A phenylalanine at the head of a run of hydrophobic loop residues marked the binding site on this target, a START domain-containing protein from Paramecium. Against it stood an 89-residue helical minibinder. All structures and binding effects described here were computed, not measured, and may be mistaken.

Target sequence: MIQQENFTEQQIQQYDQQADQAIQQFQQILPLTPENKWELHSDKNGFKIHLRPDKDTGLNFSRGEGFLPYTIDQIMDVLNQVENAEKFDELCEKACLIQKIRDDLLIFYQRLKDMFIVVSGRDFVILQKRQKIGNQLWVVGKSIELASRPPVKGKVRGELKLGGWLLEEKEGGTQVIYMTWGDPKGNLPAKAVNFASSAQGQVVERLKKFMDQKHGKK

Starting binder: MTEDERLSKAAIRAFKRALIEFGKDFPPEELQRQMELMFFAFVKDDDEYDDEIADLLGMTEEQYLEAHRTKNADELKAIFISRLRKLVQ

Predicted complex (target, then binder):
């Protein structure tokens, strides 16, 4: 059982404002326009992965997309149980809810697996907000700091600068886009970063496989 | 040598030392997962010769290049895992 935080109304208002700003930034970065400089990395089985290098930090944005034959509500039944990421996100070792502030605003913890025995996994405390716009649901988050949730021993506290989902209603299902932009902190070889970026982009396909199994499809 | 190349070689060397010193103390399923991660990150889609990977595998340059030239990804993975397990014995 995860202990709940006691946030003041002022703290909640500040989180809400930060989340709104994150959604606005996410909306600007996500489109495949020439200005956004997404580079196609993979296009297989109806799922696309694009990467975008961030010249200022040397970190990659990772963007996965595909069509899922499920409604937005069915997808959100999965995503609202944050621990389900342990089942469909290959990098995720642990995810749990810290606080549901409102139906549209929550804080959760995520911890990634160690890599190559010696590369400590990263952990994150993430503020996330939902916003419906027409036939779209934007589910967007960023790292925040909570004194009550220091890095877990043996892990490195990373920073999710921006990440989340766009779910767009389509005939017969939902077009799903997942994007992450994070700083794993510390000195990692490019091959480890590139593997993690590719794996993050595969999350949409892995979500479809998880939901297919849940709904008895093959 | 670039800083990225230095970091890459250091990670591979540290992985080798960890297998030799602590590999038999890992749960078998976790050890297998870690070996597969190394394969997928450093070997699967990289046909460029890497002397540190060759050293990890106990291969000469000629053996390394021949394996990449003649084996598919599943065969390379099997060879990779088999050679890593020799370090744990």
């Amino acid at each position: 059982m995860i202990q709940q935080e006691n946030f003041t109304e002022q703290q909640i208002q500040q989180y809400d404002q930060q989340a709104d700003q994150a959604i606005q930034q996410f909306q600007q970065i996500l489109p495949l326009t020439p200005e956004n400089k997404w580079e196609l990395h993979s296009d297989k089985n109806g799922f696309k992965i694009h990467l975008r290098p961030d010249k200022d930090t040397g970190l990659n944005f990772s963007r996965g997309e595909g069509f899922l034959p499920y409604t937005i509500d069915q997808i959100m039944d999965v995503l609202n149980q944050v621990e389900n990421a342990e089942k469909f996100d290959e990098l995720c070792e642990k995810a749990c809810l810290i606080q549901k502030i409102r139906d549209d605003l929550l804080i959760f913890y995520q911890r990634l697996k160690d890599m190559f025995i010696v590369v400590s996994g990263r952990d994150f405390v993430i503020l996330q907000k939902r916003q419906k716009i027409g036939n779209q649901l934007w589910v967007v988050g960023k790292s925040i700091e909570l004194a009550s949730r220091p890095p877990v021993k043996g892990k490195v506290r990373g920073e999710l600068k921006l990440g989340g989902w766009l779910l767009e209603e389509k005939e017969g299902g939902t077009q799903v886009i997942y994007m992450t932009w994070g700083d794993p902190k510390g000195n990692l070889p490019a091959k480890a970063v590139n593997f993690a970026s590719s794996a993050q982009g595969q999350v949409v396909e892995r979500l479809k496989k998880f939901m297919d199994q849940k709904h008895g499809k093959k | 040598m670039t800083e990225d190349e230095r970091l890459s070689k250091a990670a591979i060397r540290a992985f080798k030392r960890a297998l030799i010193e602590f590999g038999k103390d890992f749960p078998p399923e976790e050890l297998q997962r870690q070996m597969e991660l190394m394969f997928f990150a450093f070997v699967k889609d990289d046909d460029e010769y890497d002397d540190e990977i060759a050293d990890l595998l106990g291969m000469t340059e000629e053996q390394y290049l021949e394996a990449h030239r003649t084996k598919n990804a599943d065969e390379l993975k099997a060879i990779f895992i088999s050679r890593l397990r020799k370090l744990v014995q």

That phenylalanine was the target's F116, followed by I117, V118 and V119. The site also took in a second target loop, N187 to P189, and a helix carrying A190, K191 and F195. The binder met this surface mainly with its first two helices. Each candidate was built from the baseline, meaning the best design so far, and was compared with it.

The change M38→R greatly weakened predicted binding to the target. In the binder's second helix, M38 had rested against the target's F116, whereas the arginine candidate could not be placed reliably on the target. Methionine offers a flexible, nonpolar surface to an aromatic ring, and a charged group was probably costly to bury in its place.

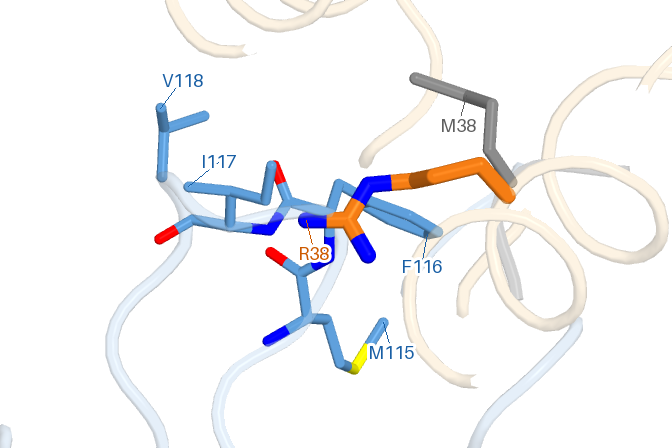
M38→R overlaid on the baseline pose, with the old side chain in gray, the new one in orange and target residues M115 to V118 in blue. Dashes in these pictures mark polar contacts in a single prediction; some don't hold up in repeat predictions, and the text doesn't count them.

After A11→K, the computed affinity was much lower. A11, in the binder's first helix, had only grazed the target's V118 and P189. With no dependable model of the new complex, the cause had to be inferred: lysine would have brought a long, charged side chain between nonpolar residues that could not replace the water around its charge.

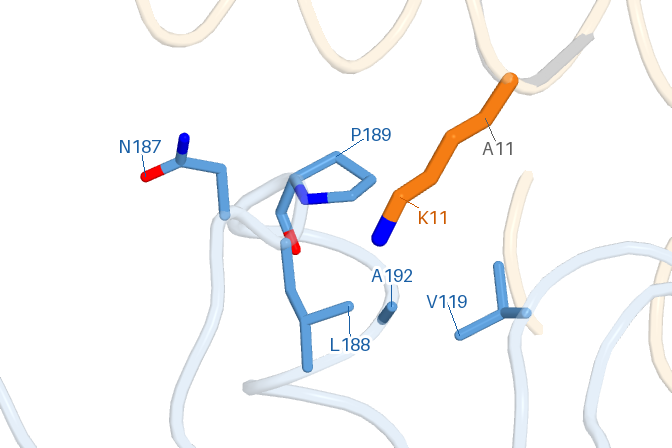
A11→K overlaid on the baseline pose, near target residues V119, N187, L188, P189 and A192.

Introducing Q34→W into the binder sharply lowered its predicted affinity. From the second helix, Q34 had lain against the target's F116 and I117 and hydrogen bonded to their backbone. Tryptophan is far bulkier and cannot reproduce the bonding pattern of an amide. It may have crowded the loop, although the new arrangement was too uncertain to show this.

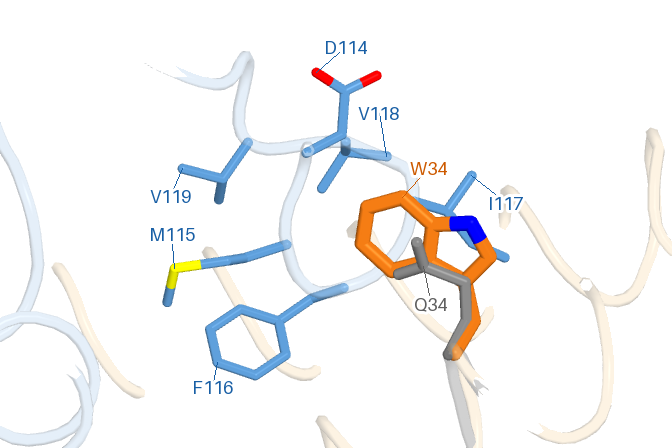
Q34→W overlaid on the baseline pose, beside target residues D114 to V119.

All told, the Q34→H/A41→D candidate was predicted to bind far more weakly. Besides replacing the same glutamine, it put a carboxylate where the binder's A41 had sat against the target's F116 and F195. Aromatic faces are poor partners for a negative charge, but no trustworthy complex emerged, and neither change could be blamed alone.

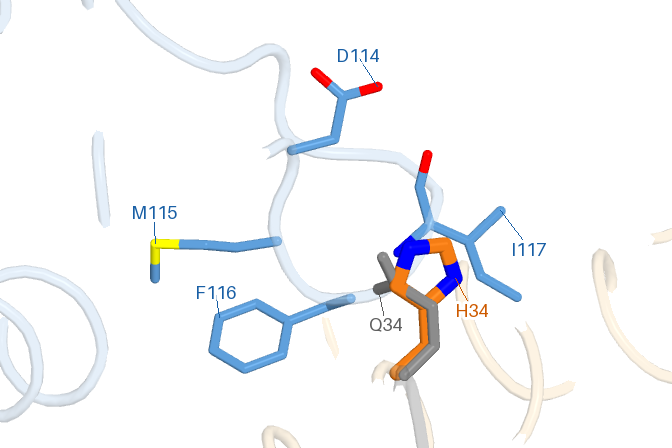
Q34→H overlaid on the baseline pose, beside target residues D114 to I117.

The F15→L candidate was expected to lose a great deal of affinity. F15, in the binder's first helix, had contacted both F116 and I117 of the target, and with leucine there the binding mode became uncertain. Since leucine is also hydrophobic, the result suggested that the size or flat shape of the ring mattered.

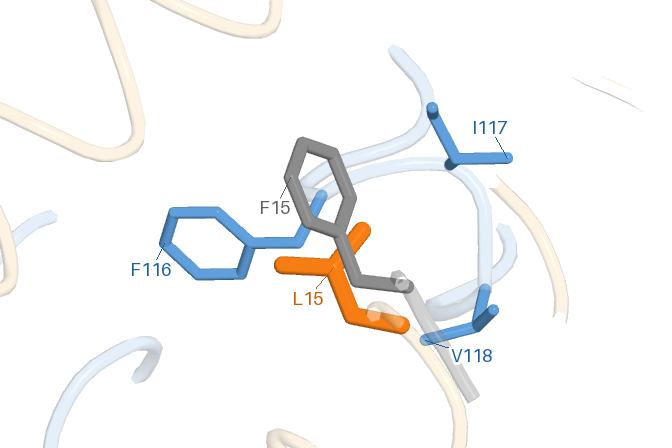
F15→L with target residues F116, I117 and V118.

R33→D left predicted binding essentially unchanged. The binder's R33, in the second helix, had touched the target's K113, bringing like charges together, while aspartate made no lasting contact. Elsewhere, the binder's E48 and Y49 engaged the target's K191, but Q34 lost its packing against F116 and A41 against F195. These shifts may have cancelled out, and the change was not kept.

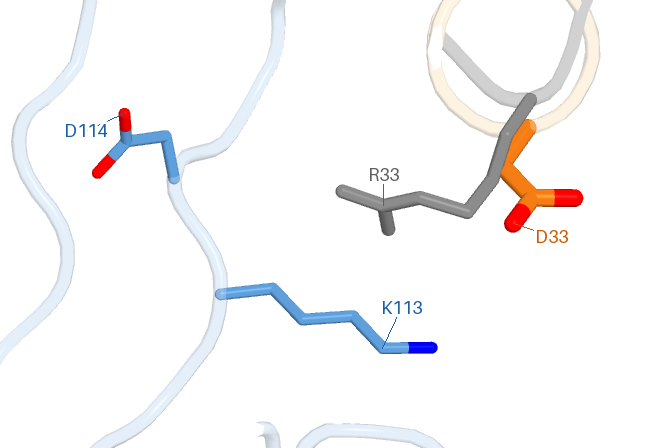
R33→D with target residues K113 and D114.

After D46→E, the modelled affinity was about the same. D46, in a binder loop, had formed a salt bridge with the target's K191, and glutamate formed it too, although the binder's Q34 eased away from F116. The flexible lysine presumably accommodated either length of acid. The starting design remained the baseline.

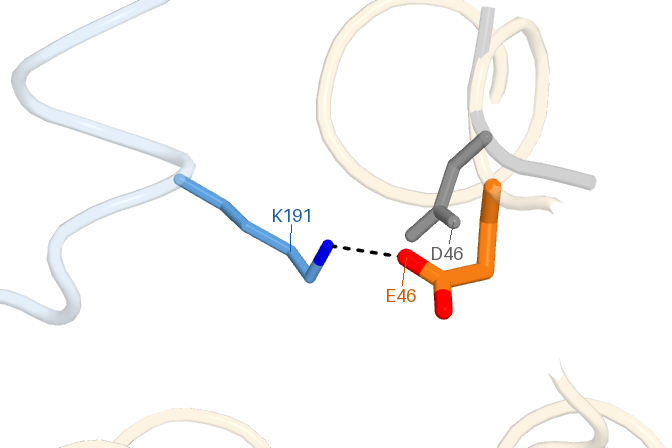
D46→E with target residue K191.

Introducing D4→V/F15→I lowered the predicted affinity steeply and left the binder without a well-defined position. In the first helix, D4 had hydrogen bonded to the backbone of the target's A190, which a valine side chain cannot do. Isoleucine removed the ring that had met F116 and I117. The earlier F15→L result made this a plausible cause, but the effect of D4→V was never isolated.

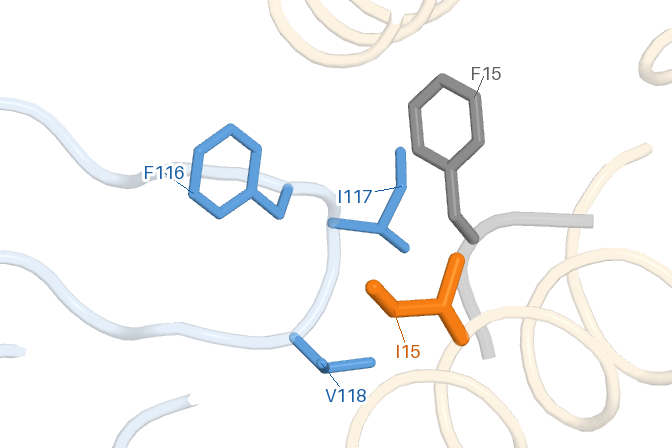
F15→I with target residues F116, I117 and V118.

Overall, the L37→Q candidate was predicted to bind far more strongly. L37, in the binder's second helix, had leaned on the target's F116 and F195. Glutamine kept those contacts and added a hydrogen bond to the F116 backbone, while the binder's D4 and Q34 gave up some packing. Even a hydrophobic loop has polar backbone groups, and satisfying one likely accounted for the gain. This candidate became the baseline.

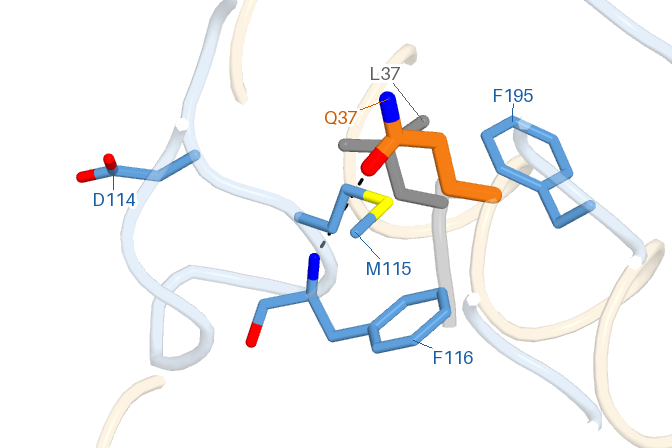
L37→Q with target residues D114, M115, F116 and F195.

The A11→L candidate was expected to gain affinity. Where the binder's alanine had hardly reached the target's V118, leucine nestled against F116, V119 and P189, though the binder's A18 lost touch with I117. Read alongside A11→K, this suggested a space between the target's loops that welcomed a larger side chain if it was nonpolar. L11 was carried forward with Q37.

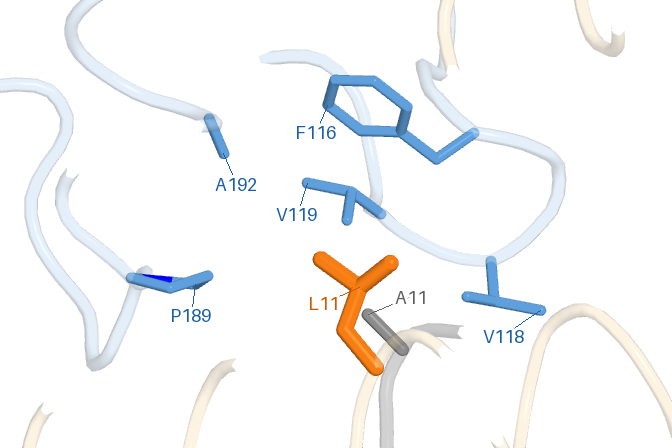
A11→L with target residues F116, V118, V119, P189 and A192.

I20→K/K77→L made no appreciable difference to computed binding. These positions lay in the binder's first and fifth helices, and neither held a steady contact with the target before or after, which probably explained the indifference. New packing appeared from the binder's R33 to the target's K113 and from Q37 to M115, but the baseline stayed as it was.

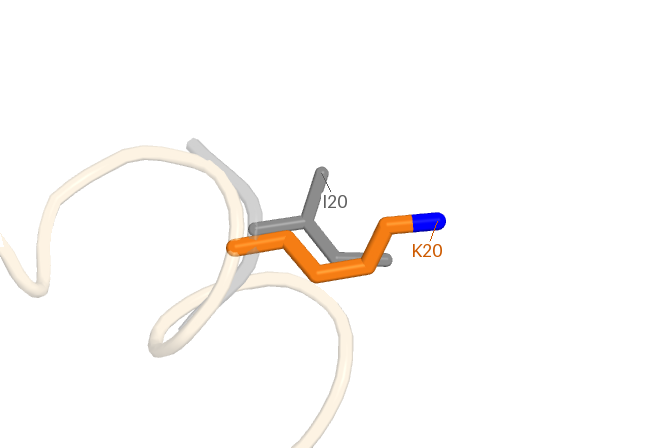
I20→K, with no target residue near enough to be drawn.

After F26→I/Q34→G, the predicted affinity was higher. Isoleucine in the binder's loop kept the contact with the target's I117, while glycine gave up the hydrogen bonds Q34 had made to the backbone of D114, F116 and I117. The binder's L7 gained a contact with L188, but L19 and F42 lost theirs with the hydrophobic loop, and E30 neared the like-charged D114. These contacts did not explain the gain, and neither change could take sole credit. Both entered the baseline.

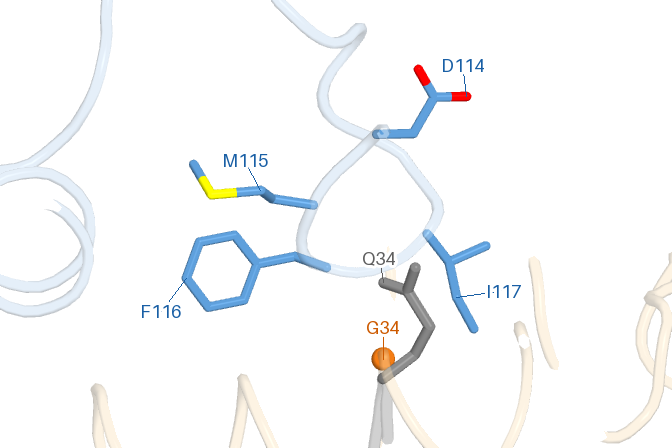
Q34→G with target residues D114 to I117.

Introducing Q37→L/M38→F into the binder lowered its modelled affinity. Leucine still met the target's F116 and F195, and phenylalanine lay against F116 as methionine had. However, position 37 lost its backbone hydrogen bond and its contact with the target's M115, and a new bond from the binder's R33 to the D114 backbone apparently did not compensate. This fitted the earlier preference for glutamine, though the share of M38→F remained unknown.

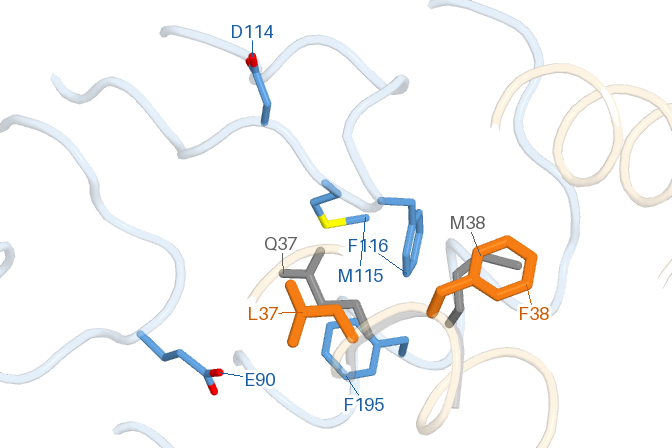
Q37→L/M38→F with target residues E90, D114, M115, F116 and F195.

All told, the A41→Y candidate was predicted to bind much more weakly. Tyrosine touched the same target residues as alanine, F116 and F195, while the binder's neighboring F40 lost its hold on F195 and F42 gained one on F116. That exchange hardly explained so large a drop. More likely, this part of the second helix lay too close to the target to house a large ring comfortably.

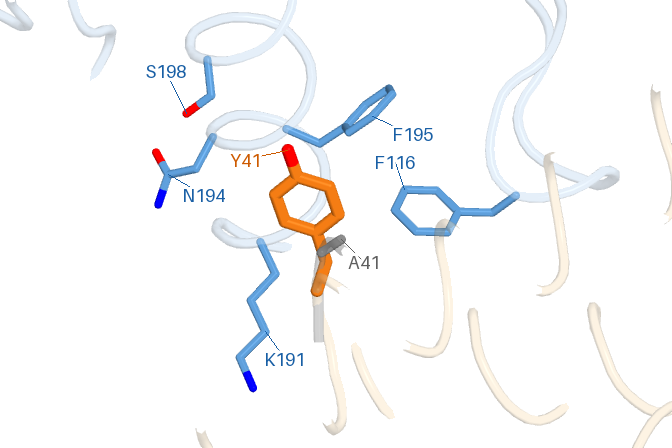
A41→Y with target residues F116, K191, N194, F195 and S198.

The A18→R/D46→P candidate was expected to keep roughly the affinity of the baseline. In the binder's first helix, arginine stretched along the target's I117 and V118, which alanine had only brushed, while proline removed the salt bridge to the target's K191. Either the new packing offset the lost charge pair, or neither mattered much. The changes were not retained.

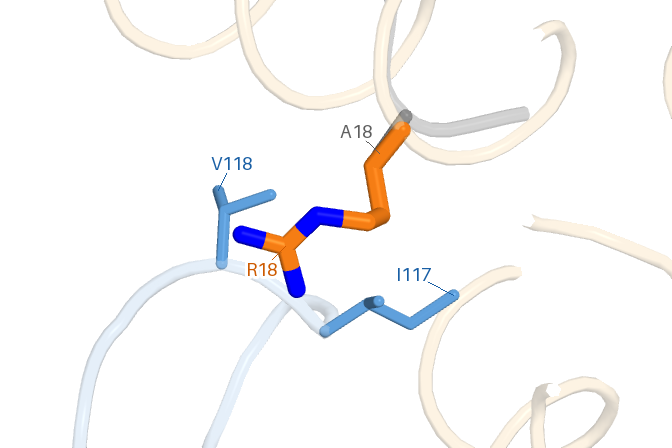
A18→R with target residues I117 and V118.

I26→V/Q37→L severely weakened predicted binding, and no reliable complex was obtained. Valine shortened the binder side chain that had reached the target's I117, and leucine again removed the amide that bonded to the F116 backbone. Leucine had fared worse than glutamine at position 37 in each earlier comparison, making it a likely contributor, but the shorter reach at position 26 may have added to the loss.

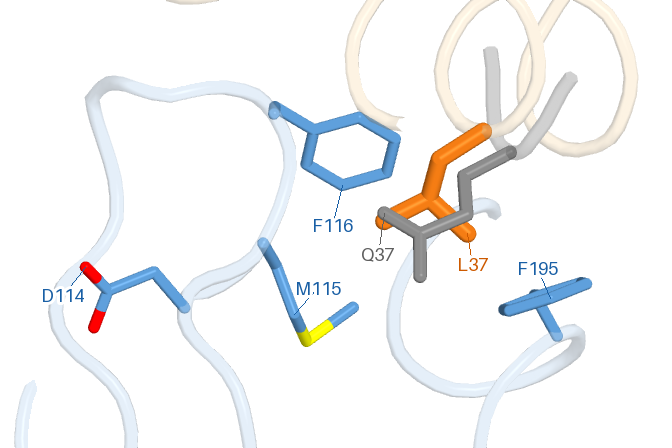
Q37→L with target residues D114, M115, F116 and F195.

After L7→A, the computed affinity was much the same. L7, in the binder's first helix, had spanned the target's N187, L188 and P189, whereas alanine touched only P189. The extra packing of leucine therefore seemed to contribute little, but with nothing gained, L7 stayed in the baseline.

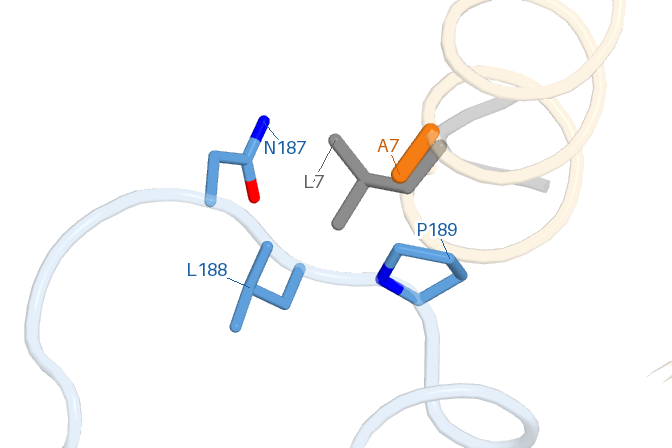
L7→A with target residues N187, L188 and P189.

Introducing L7→E into the binder lowered its predicted affinity. Like alanine, glutamate kept only the contact with the target's P189, so lost packing at this position was an unlikely explanation. The binder's D4 also lost its bond to A190, L11 parted from P189 and F40 from F195, while A41 gained contact with K191. A carboxylate beside this uncharged loop may have nudged the binder into a poorer fit.

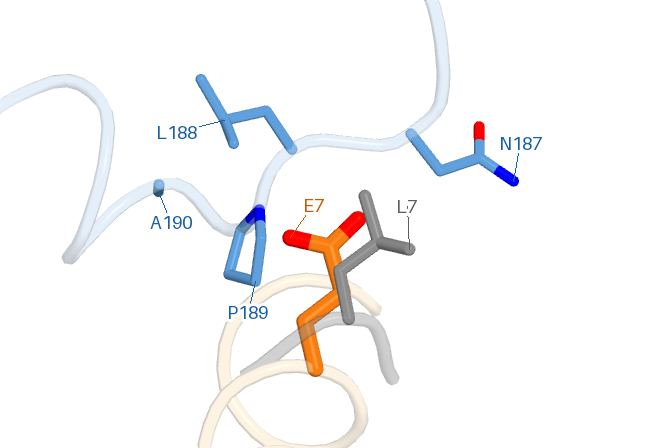
L7→E with target residues N187 to A190.

The best design overall carried A11→L/F26→I/Q34→G/L37→Q. It was predicted to bind far more strongly than the starting binder, and its interface was modelled with confidence.

Final binder: MTEDERLSKALIRAFKRALIEFGKDIPPEELQRGMEQMFFAFVKDDDEYDDEIADLLGMTEEQYLEAHRTKNADELKAIFISRLRKLVQ

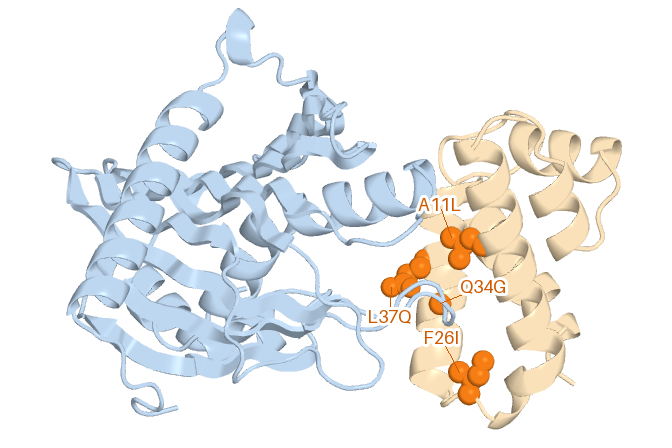
The final complex, with the target in pale blue, the binder in pale orange and the side chains that differ from the start as orange spheres.

The predictions favored a binder that surrounded the target's F116 and I117 with well-fitted, uncharged side chains while hydrogen bonding to the loop's backbone. Glutamine at binder position 37 did both and also reached the target's F195. Around it, the preferred binder residues were leucine at 11 between the target's loops, an aromatic ring at 15, methionine at 38 and a small alanine at 41. Isoleucine at 26 and glycine at 34 were favored as a pair. Toward the edge, position 7 accepted leucine or alanine, and changes to the residues facing the target's K113 and K191 made little difference.

The predictions argued against charge at binder positions 7, 11 and 38, and possibly 41, as well as large rings at 34 or 41 and aliphatic substitutes for F15. They also disfavored trading Q37 for leucine: even on this hydrophobic site, the better-ranked side chain was one that could both pack against the target and bond to its backbone.